User: The target is a phage gp6-like head-tail connector protein from the Rhizobium/Agrobacterium group, possibly just one domain of it.

Target sequence: MWYAANAVAKDPDALAVPLADVKLRLSVDHSDDDGLLSDIVREATAYVESYCNIRLTPQTLTSQCDGFRDFRRLPDGPVFIGAIKEIGYVDQSGNPQTVDADSYGLQLDGLEASVVLKAGHVWPFPRFGERITVTVDAGYVDGIPYEIRAAIMARVASIYRGRENAPMGEWSDFDSLLINFRRGA

Starting design, a 71-residue minibinder: SIAREFIEDLIYQAEQGASRENFAELVRQFGDAYGNDELVAELMRILNSSDDDDDDDEIIRKFAEVLEEVQ

Folding the sequences together gives this model.
Amino acid sequence: MWYAANAVAKDPDALAVPLADVKLRLSVDHSDDDGLLSDIVREATAYVESYCNIRLTPQTLTSQCDGFRDFRRLPDGPVFIGAIKEIGYVDQSGNPQTVDADSYGLQLDGLEASVVLKAGHVWPFPRFGERITVTVDAGYVDGIPYEIRAAIMARVASIYRGRENAPMGEWSDFDSLLINFRRGA
Amino acid sequence: SIAREFIEDLIYQAEQGASRENFAELVRQFGDAYGNDELVAELMRILNSSDDDDDDDEIIRKFAEVLEEVQ
């Protein structure tokens, strides 16, 4: 099984939709509300990340699992070719070791990813009861999908203009924009 | 059990195309760390087969038979 990931590198100021784009869309030409707009973007981002089980901004994560069989499905996404930075394990002597990066690859299948062993290689044999640690880059590097962007922008506009009467918790037009980006079983 | 987990990992790696030469070192590491001389001897007999005609499916089948025998 996989355990909870920890962000080891993430830009705390990164927004899934740049503030300038939000301000342009809303015709805001002053800076008085920059903090408010940024907070609304972060709130909408948190909703999408939870709903879709994804990371919207680029970040480096560490995750632990019980064994190499757990590599059939990675716990976080989106990930892209070259995303795996390191795979660590504890050897039979109790020493931390790394798996040779030339022995494995990333396999993408829709929204999901797996780490696969290359032909003619083997996974090492970790000490029993010790976890495997994977360091991975996740999130959208070249901007988020347009549907996700549209959902965030619509939510920001609704809150900023005081239109808090938008239906909450229903399968709204916003949730339908997100359904195709949900990672999960 | 530790023994069952080890054999399941061997099967998994054989399914991914790991070569049997690489398994011999893993089996030795298992024996050195956890003992179980009978299991180690059985796995080494499978790996030391001189028949290069054994394909990955045959090795997987032999490991699965050993897995059924492990307590």

How does the binder sit?

Reply: The structures and binding changes here are all computed, and none is measured. On the binder's first helix, E5, E8 and D9 form salt bridges with target R69, while I2, F6, Y12, Q13 and Q16 meet the target's F128, F125, F68, W123 and L117, respectively. The following loop reaches target G120, and the second helix lies against the target's V122, F125, F128 and Q92. This is our initial working design.

User: Does the F30->Y variant retain less affinity than the working design?

Reply: No, it is predicted to retain about the same. Either ring packs against target F125 from the second helix, and the hydroxyl finds no target partner. F30 stays.

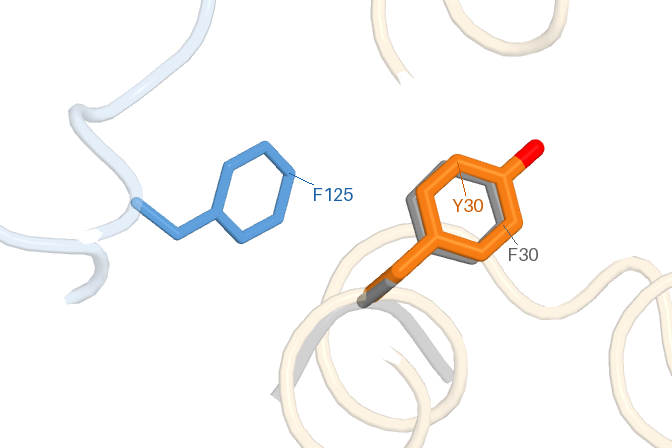
F30->Y beside target F125, with the old side chain gray, the new one orange and target residues blue. Each close-up shows one of several predicted models, with close polar atoms joined by dashes; the text follows the consensus of the predictions, so the two can differ.

User: How's binding affected by S19->N?

Reply: It isn't, really, in the prediction. Binder loop residue S19 has no steady target contact, whereas asparagine rests on target G120 and makes a backbone hydrogen bond with H121. Binder Y12 loses its packing on target R72, which may offset that gain. The edit is not adopted.

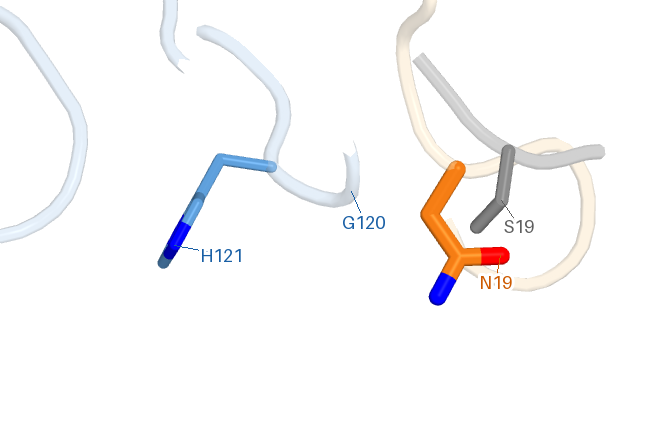
S19->N with target G120 and H121.

User: Is this binder improved by I2->V?

Reply: It appears not; predicted binding is about level. The smaller valine still reaches target F128 from the start of the first helix, so isoleucine's extra carbon seems dispensable. I2 remains.

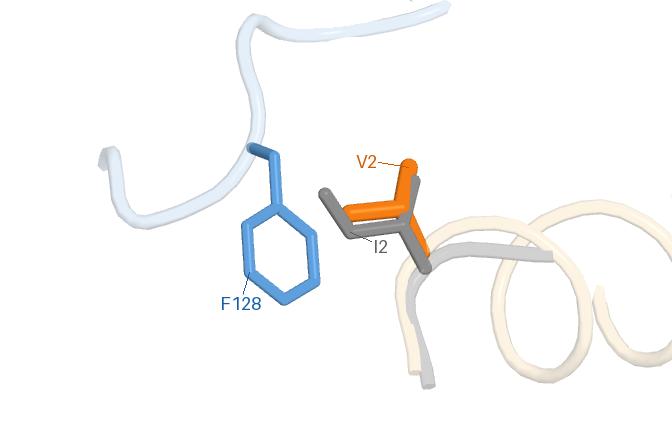
I2->V next to target F128.

User: Does E8->Q leave it with less affinity?

Reply: No, computed affinity is much the same. The salt bridge to target R69 goes, and glutamine only grazes that arginine. Binder E5 and D9 also pair with R69, perhaps making E8 redundant. The working design is unchanged.

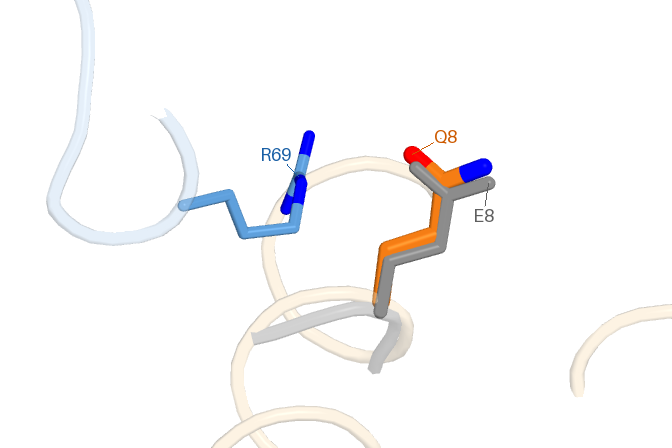
E8->Q with target R69.

User: How does F6->M affect binding?

Reply: Negatively, by the prediction. Binder F6 lies against target F125, and with methionine there is no reliable placement of the binder. A flexible chain may be a poor substitute for a flat ring against another aromatic. F6 stays.

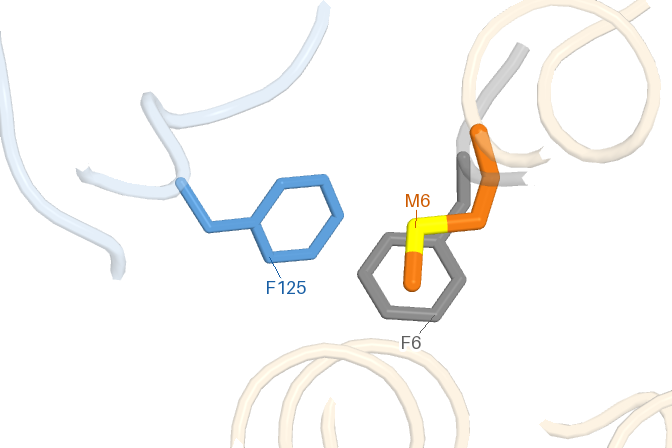
F6->M beside target F125.

User: Is the binder improved by Q29->W?

Reply: It appears not; predicted binding worsens sharply. Q29, on the second helix, only brushes target F125, and the tryptophan design has no dependable pose. The bulky indole might crowd this edge, though the contacts don't establish a cause. We keep Q29.

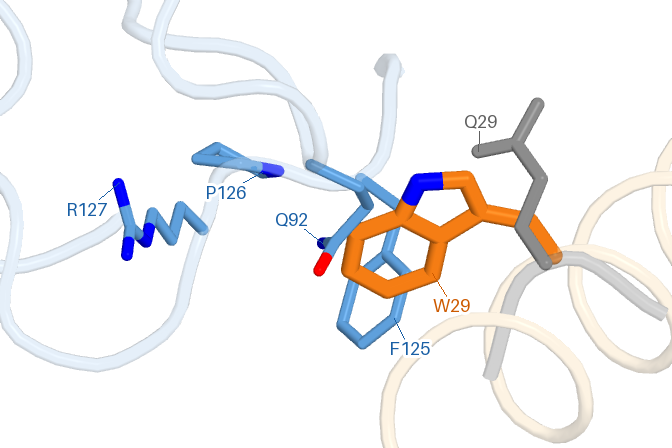
Q29->W laid onto the earlier design's pose, with target Q92, F125, P126 and R127.

User: Does the F6->V variant retain less affinity?

Reply: Yes, far less is predicted. The ring that meets target F125 is gone, and the binding arrangement becomes uncertain. Valine is probably too short to fill that space, and it favors helices less. The edit is dropped.

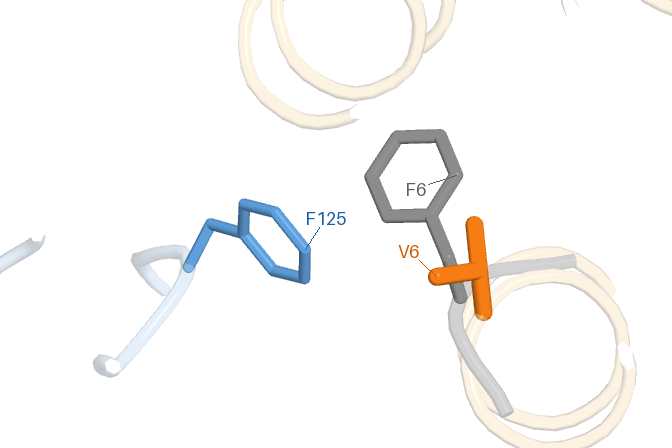
F6->V near target F125.

User: How's binding affected by N22->K?

Reply: Positively, as modelled. N22, on the second helix, hydrogen-bonds to the backbone of target G120 and packs on V122. Lysine gives up that bond but still lies against V122, while binder S19 gains packing on target G120 and a backbone hydrogen bond with H121. The benefit may come from a better-seated binder loop. This becomes the working design.

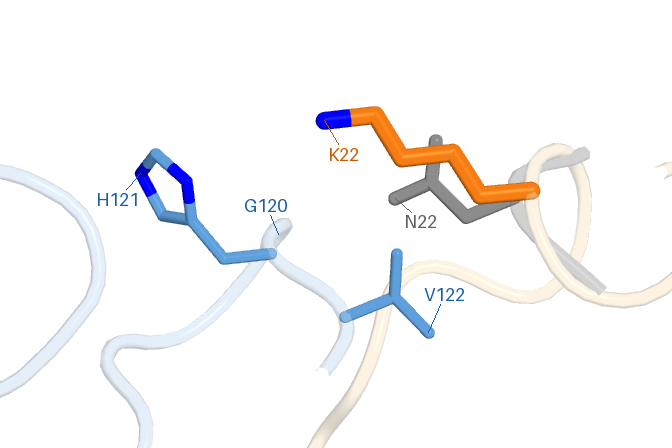
N22->K with target G120, H121 and V122.

User: Is it improved by G17->A?

Reply: It appears not; computed binding worsens. Binder G17 makes a backbone hydrogen bond with target G120, which alanine scarcely contacts. New packing of binder Q13 on target L117 doesn't compensate. Glycine may allow a loop shape that alanine resists, so it stays.

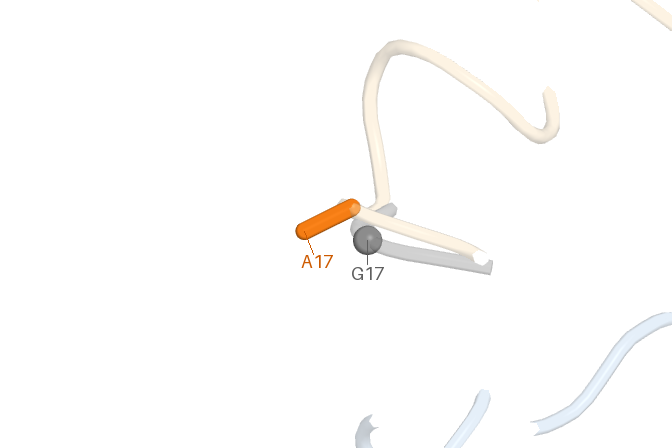
G17->A, with no target residue close enough to be drawn.

User: Does the Y34->F design retain less affinity?

Reply: Yes, it is expected to retain much less. Binder Y34 packs on target F125 and F128 and hydrogen-bonds to Q92 and the F128 backbone. Phenylalanine lacks only the hydroxyl, yet no trustworthy pose emerges, suggesting that this polar group anchors the second helix. Y34 is kept.

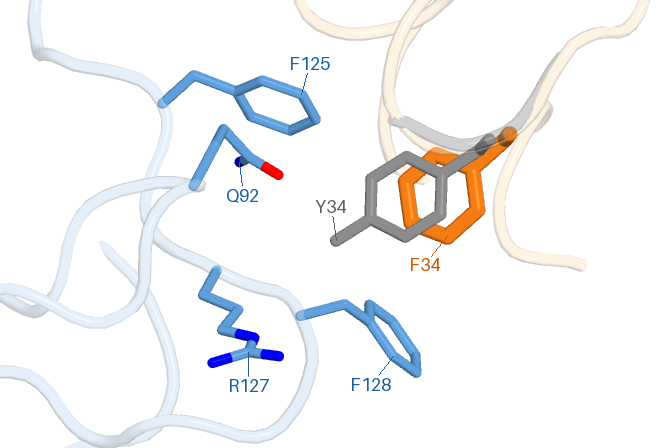
Y34->F among target Q92, F125, R127 and F128.

User: What does F6->R do to binding?

Reply: It harms it badly, in the prediction. A charged, flexible chain replaces the ring against target F125, and the binder finds no convincing position. Charge probably suits this hydrophobic spot poorly. F6 remains.

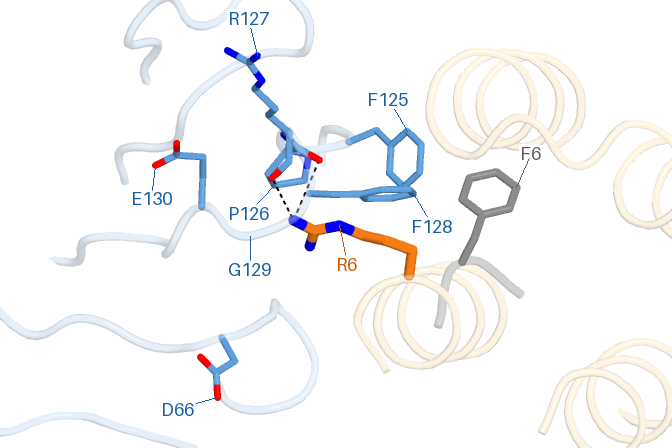
F6->R with nearby target residues including D66, F125, F128 and E130.

User: Is the binder improved by F6->L?

Reply: It appears not; modelled binding falls steeply. Leucine is hydrophobic and comfortable in helices, but its pose is uncertain too. Together with methionine, valine and arginine, it suggests that target F125 needs an aromatic partner here. The edit is discarded.

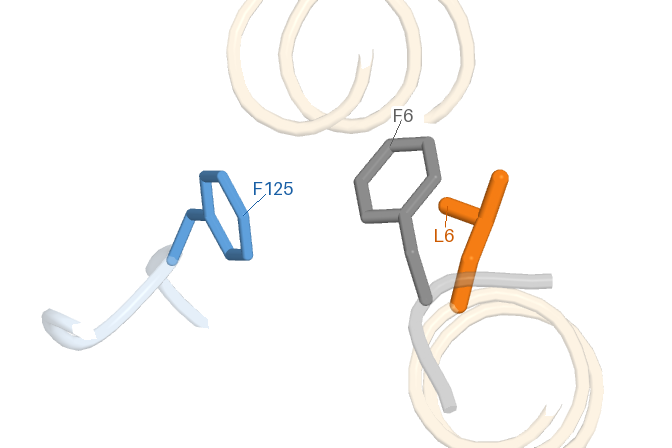
F6->L overlaid on the earlier design's pose, beside target F125.

User: With binder K22 in place, does S19->N leave less affinity?

Reply: No, it is predicted to hold more. Serine now already packs on target G120 and bonds to the H121 backbone. Asparagine preserves this and adds packing on H121, while binder Y34 picks up packing on target Q92. The same edit was neutral alongside N22, so its value seems to depend on K22. N19 joins the working design.

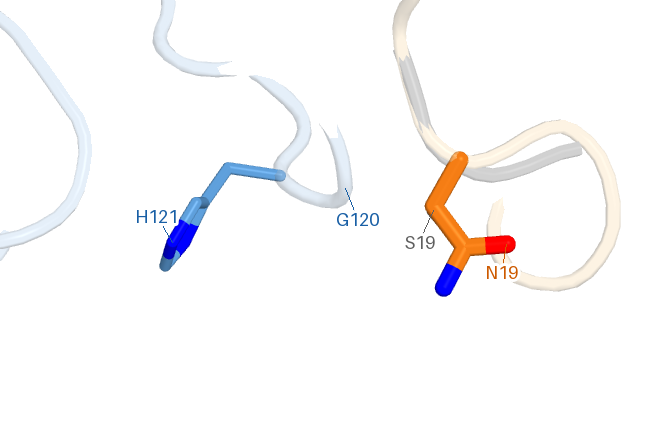
S19->N alongside target G120 and H121.

User: How's binding affected by Q13->N?

Reply: Favorably, according to the prediction. Binder Q13 packs on target W123 and hydrogen-bonds to its backbone. Asparagine does likewise and also touches V122. Elsewhere, binder Y12 gains packing on target W123, binder E15 a salt bridge with target R72, and binder Q16 a hydrogen bond to the target L117 backbone. The shorter amide may let the first helix settle closer. N13 is carried forward.

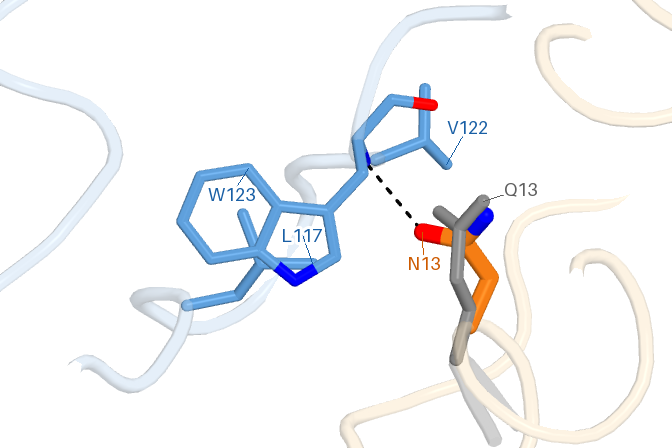
Q13->N with target L117, V122 and W123.

User: Is this binder improved by I2->P?

Reply: It appears not; the computed result hardly moves. Proline also packs on target F128, and a helix's first turn usually tolerates it. We stay with I2.

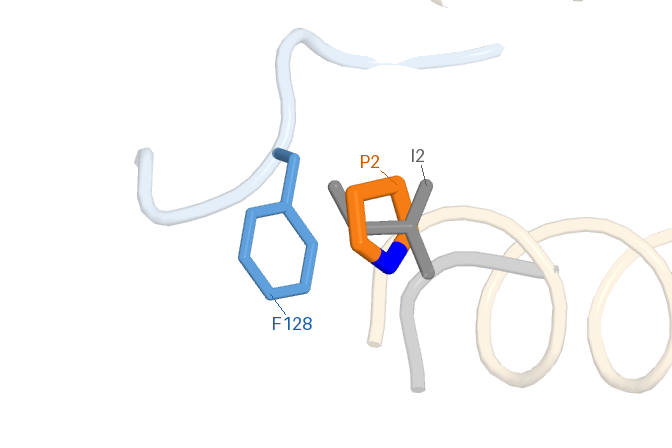
I2->P against target F128.

User: Does the Y12->H variant retain less affinity?

Reply: No, about the same is expected. Binder Y12 hydrogen-bonds to the backbone of target F68 and packs on F68, R69, R72 and W123. Histidine keeps only the packing on F68 and R69, and binder E15 loses its salt bridge to target R72. The contacts don't explain why this costs so little. Y12 stays.

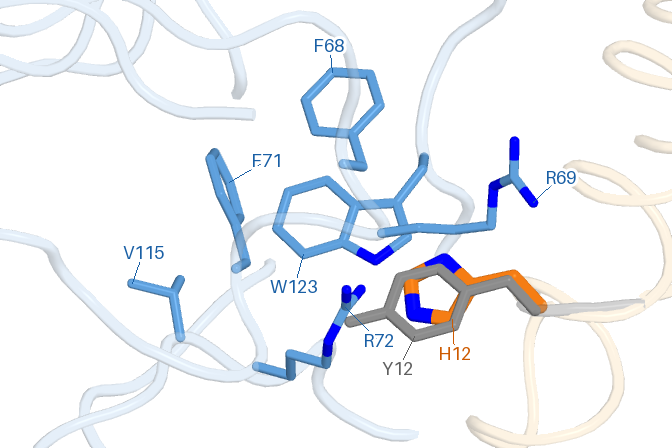
Y12->H amid target residues including F68, R69, R72 and W123.

User: How does Q16->S affect binding?

Reply: Very negatively, as predicted. Q16, late in the first helix, packs on target L117 and hydrogen-bonds to that strand's backbone. With serine, the binder has no well-defined placement, plausibly because the side chain cannot reach. Q16 is retained.

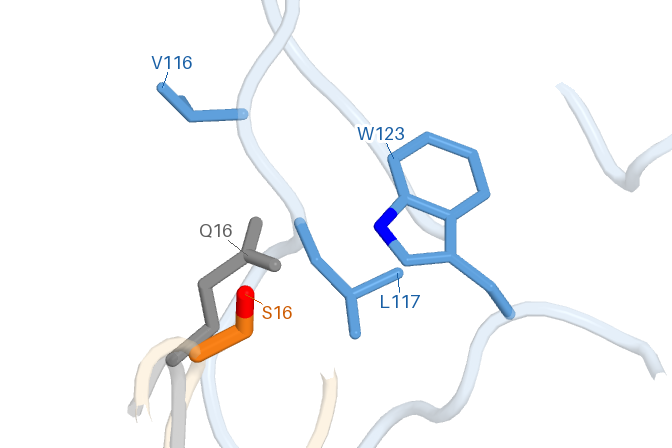
Q16->S near target V116, L117 and W123.

User: Is the binder improved by Q16->D?

Reply: It appears not; predicted binding is far worse, again without a reliable pose. Aspartate is charged and, like serine, lacks glutamine's length and amide, which likely sustain the contact with target L117. Q16 stays.

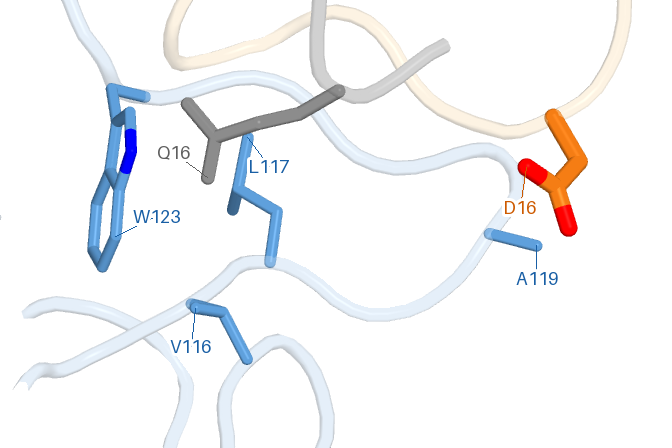
Q16->D placed on the earlier design's pose, with target V116, L117, A119 and W123.

User: Which design comes out best overall?

Reply: The one carrying N22->K, S19->N and Q13->N. It is predicted to bind far better than the start, with a confidently modelled interface.

Final sequence: SIAREFIEDLIYNAEQGANREKFAELVRQFGDAYGNDELVAELMRILNSSDDDDDDDEIIRKFAEVLEEVQ

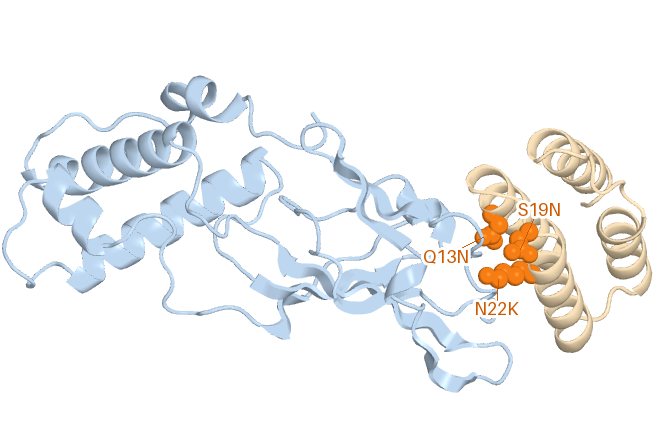
The final complex, with the target pale blue, the binder pale orange and side chains differing from the start as orange spheres.

User: So what does this target want from a binder?

Reply: The predictions favor aromatic packing around target F125, with phenylalanine at binder position 6 and tyrosine, hydroxyl included, at 34. They also favor amides sized to reach the target's backbone: glutamine at binder position 16 for L117, and asparagine at 13 for W123. Along target G120 to V122, they prefer glycine at binder position 17, lysine at 22 and, given that lysine, asparagine at 19.

Binder positions 2, 8, 12 and 30 tolerate the edits tried, while the salt bridges from binder E5 and D9 to target R69 are untested. The predictions argue against non-aromatic residues at binder position 6, short side chains at 16, alanine at 17, tryptophan at 29 and removing the hydroxyl at 34.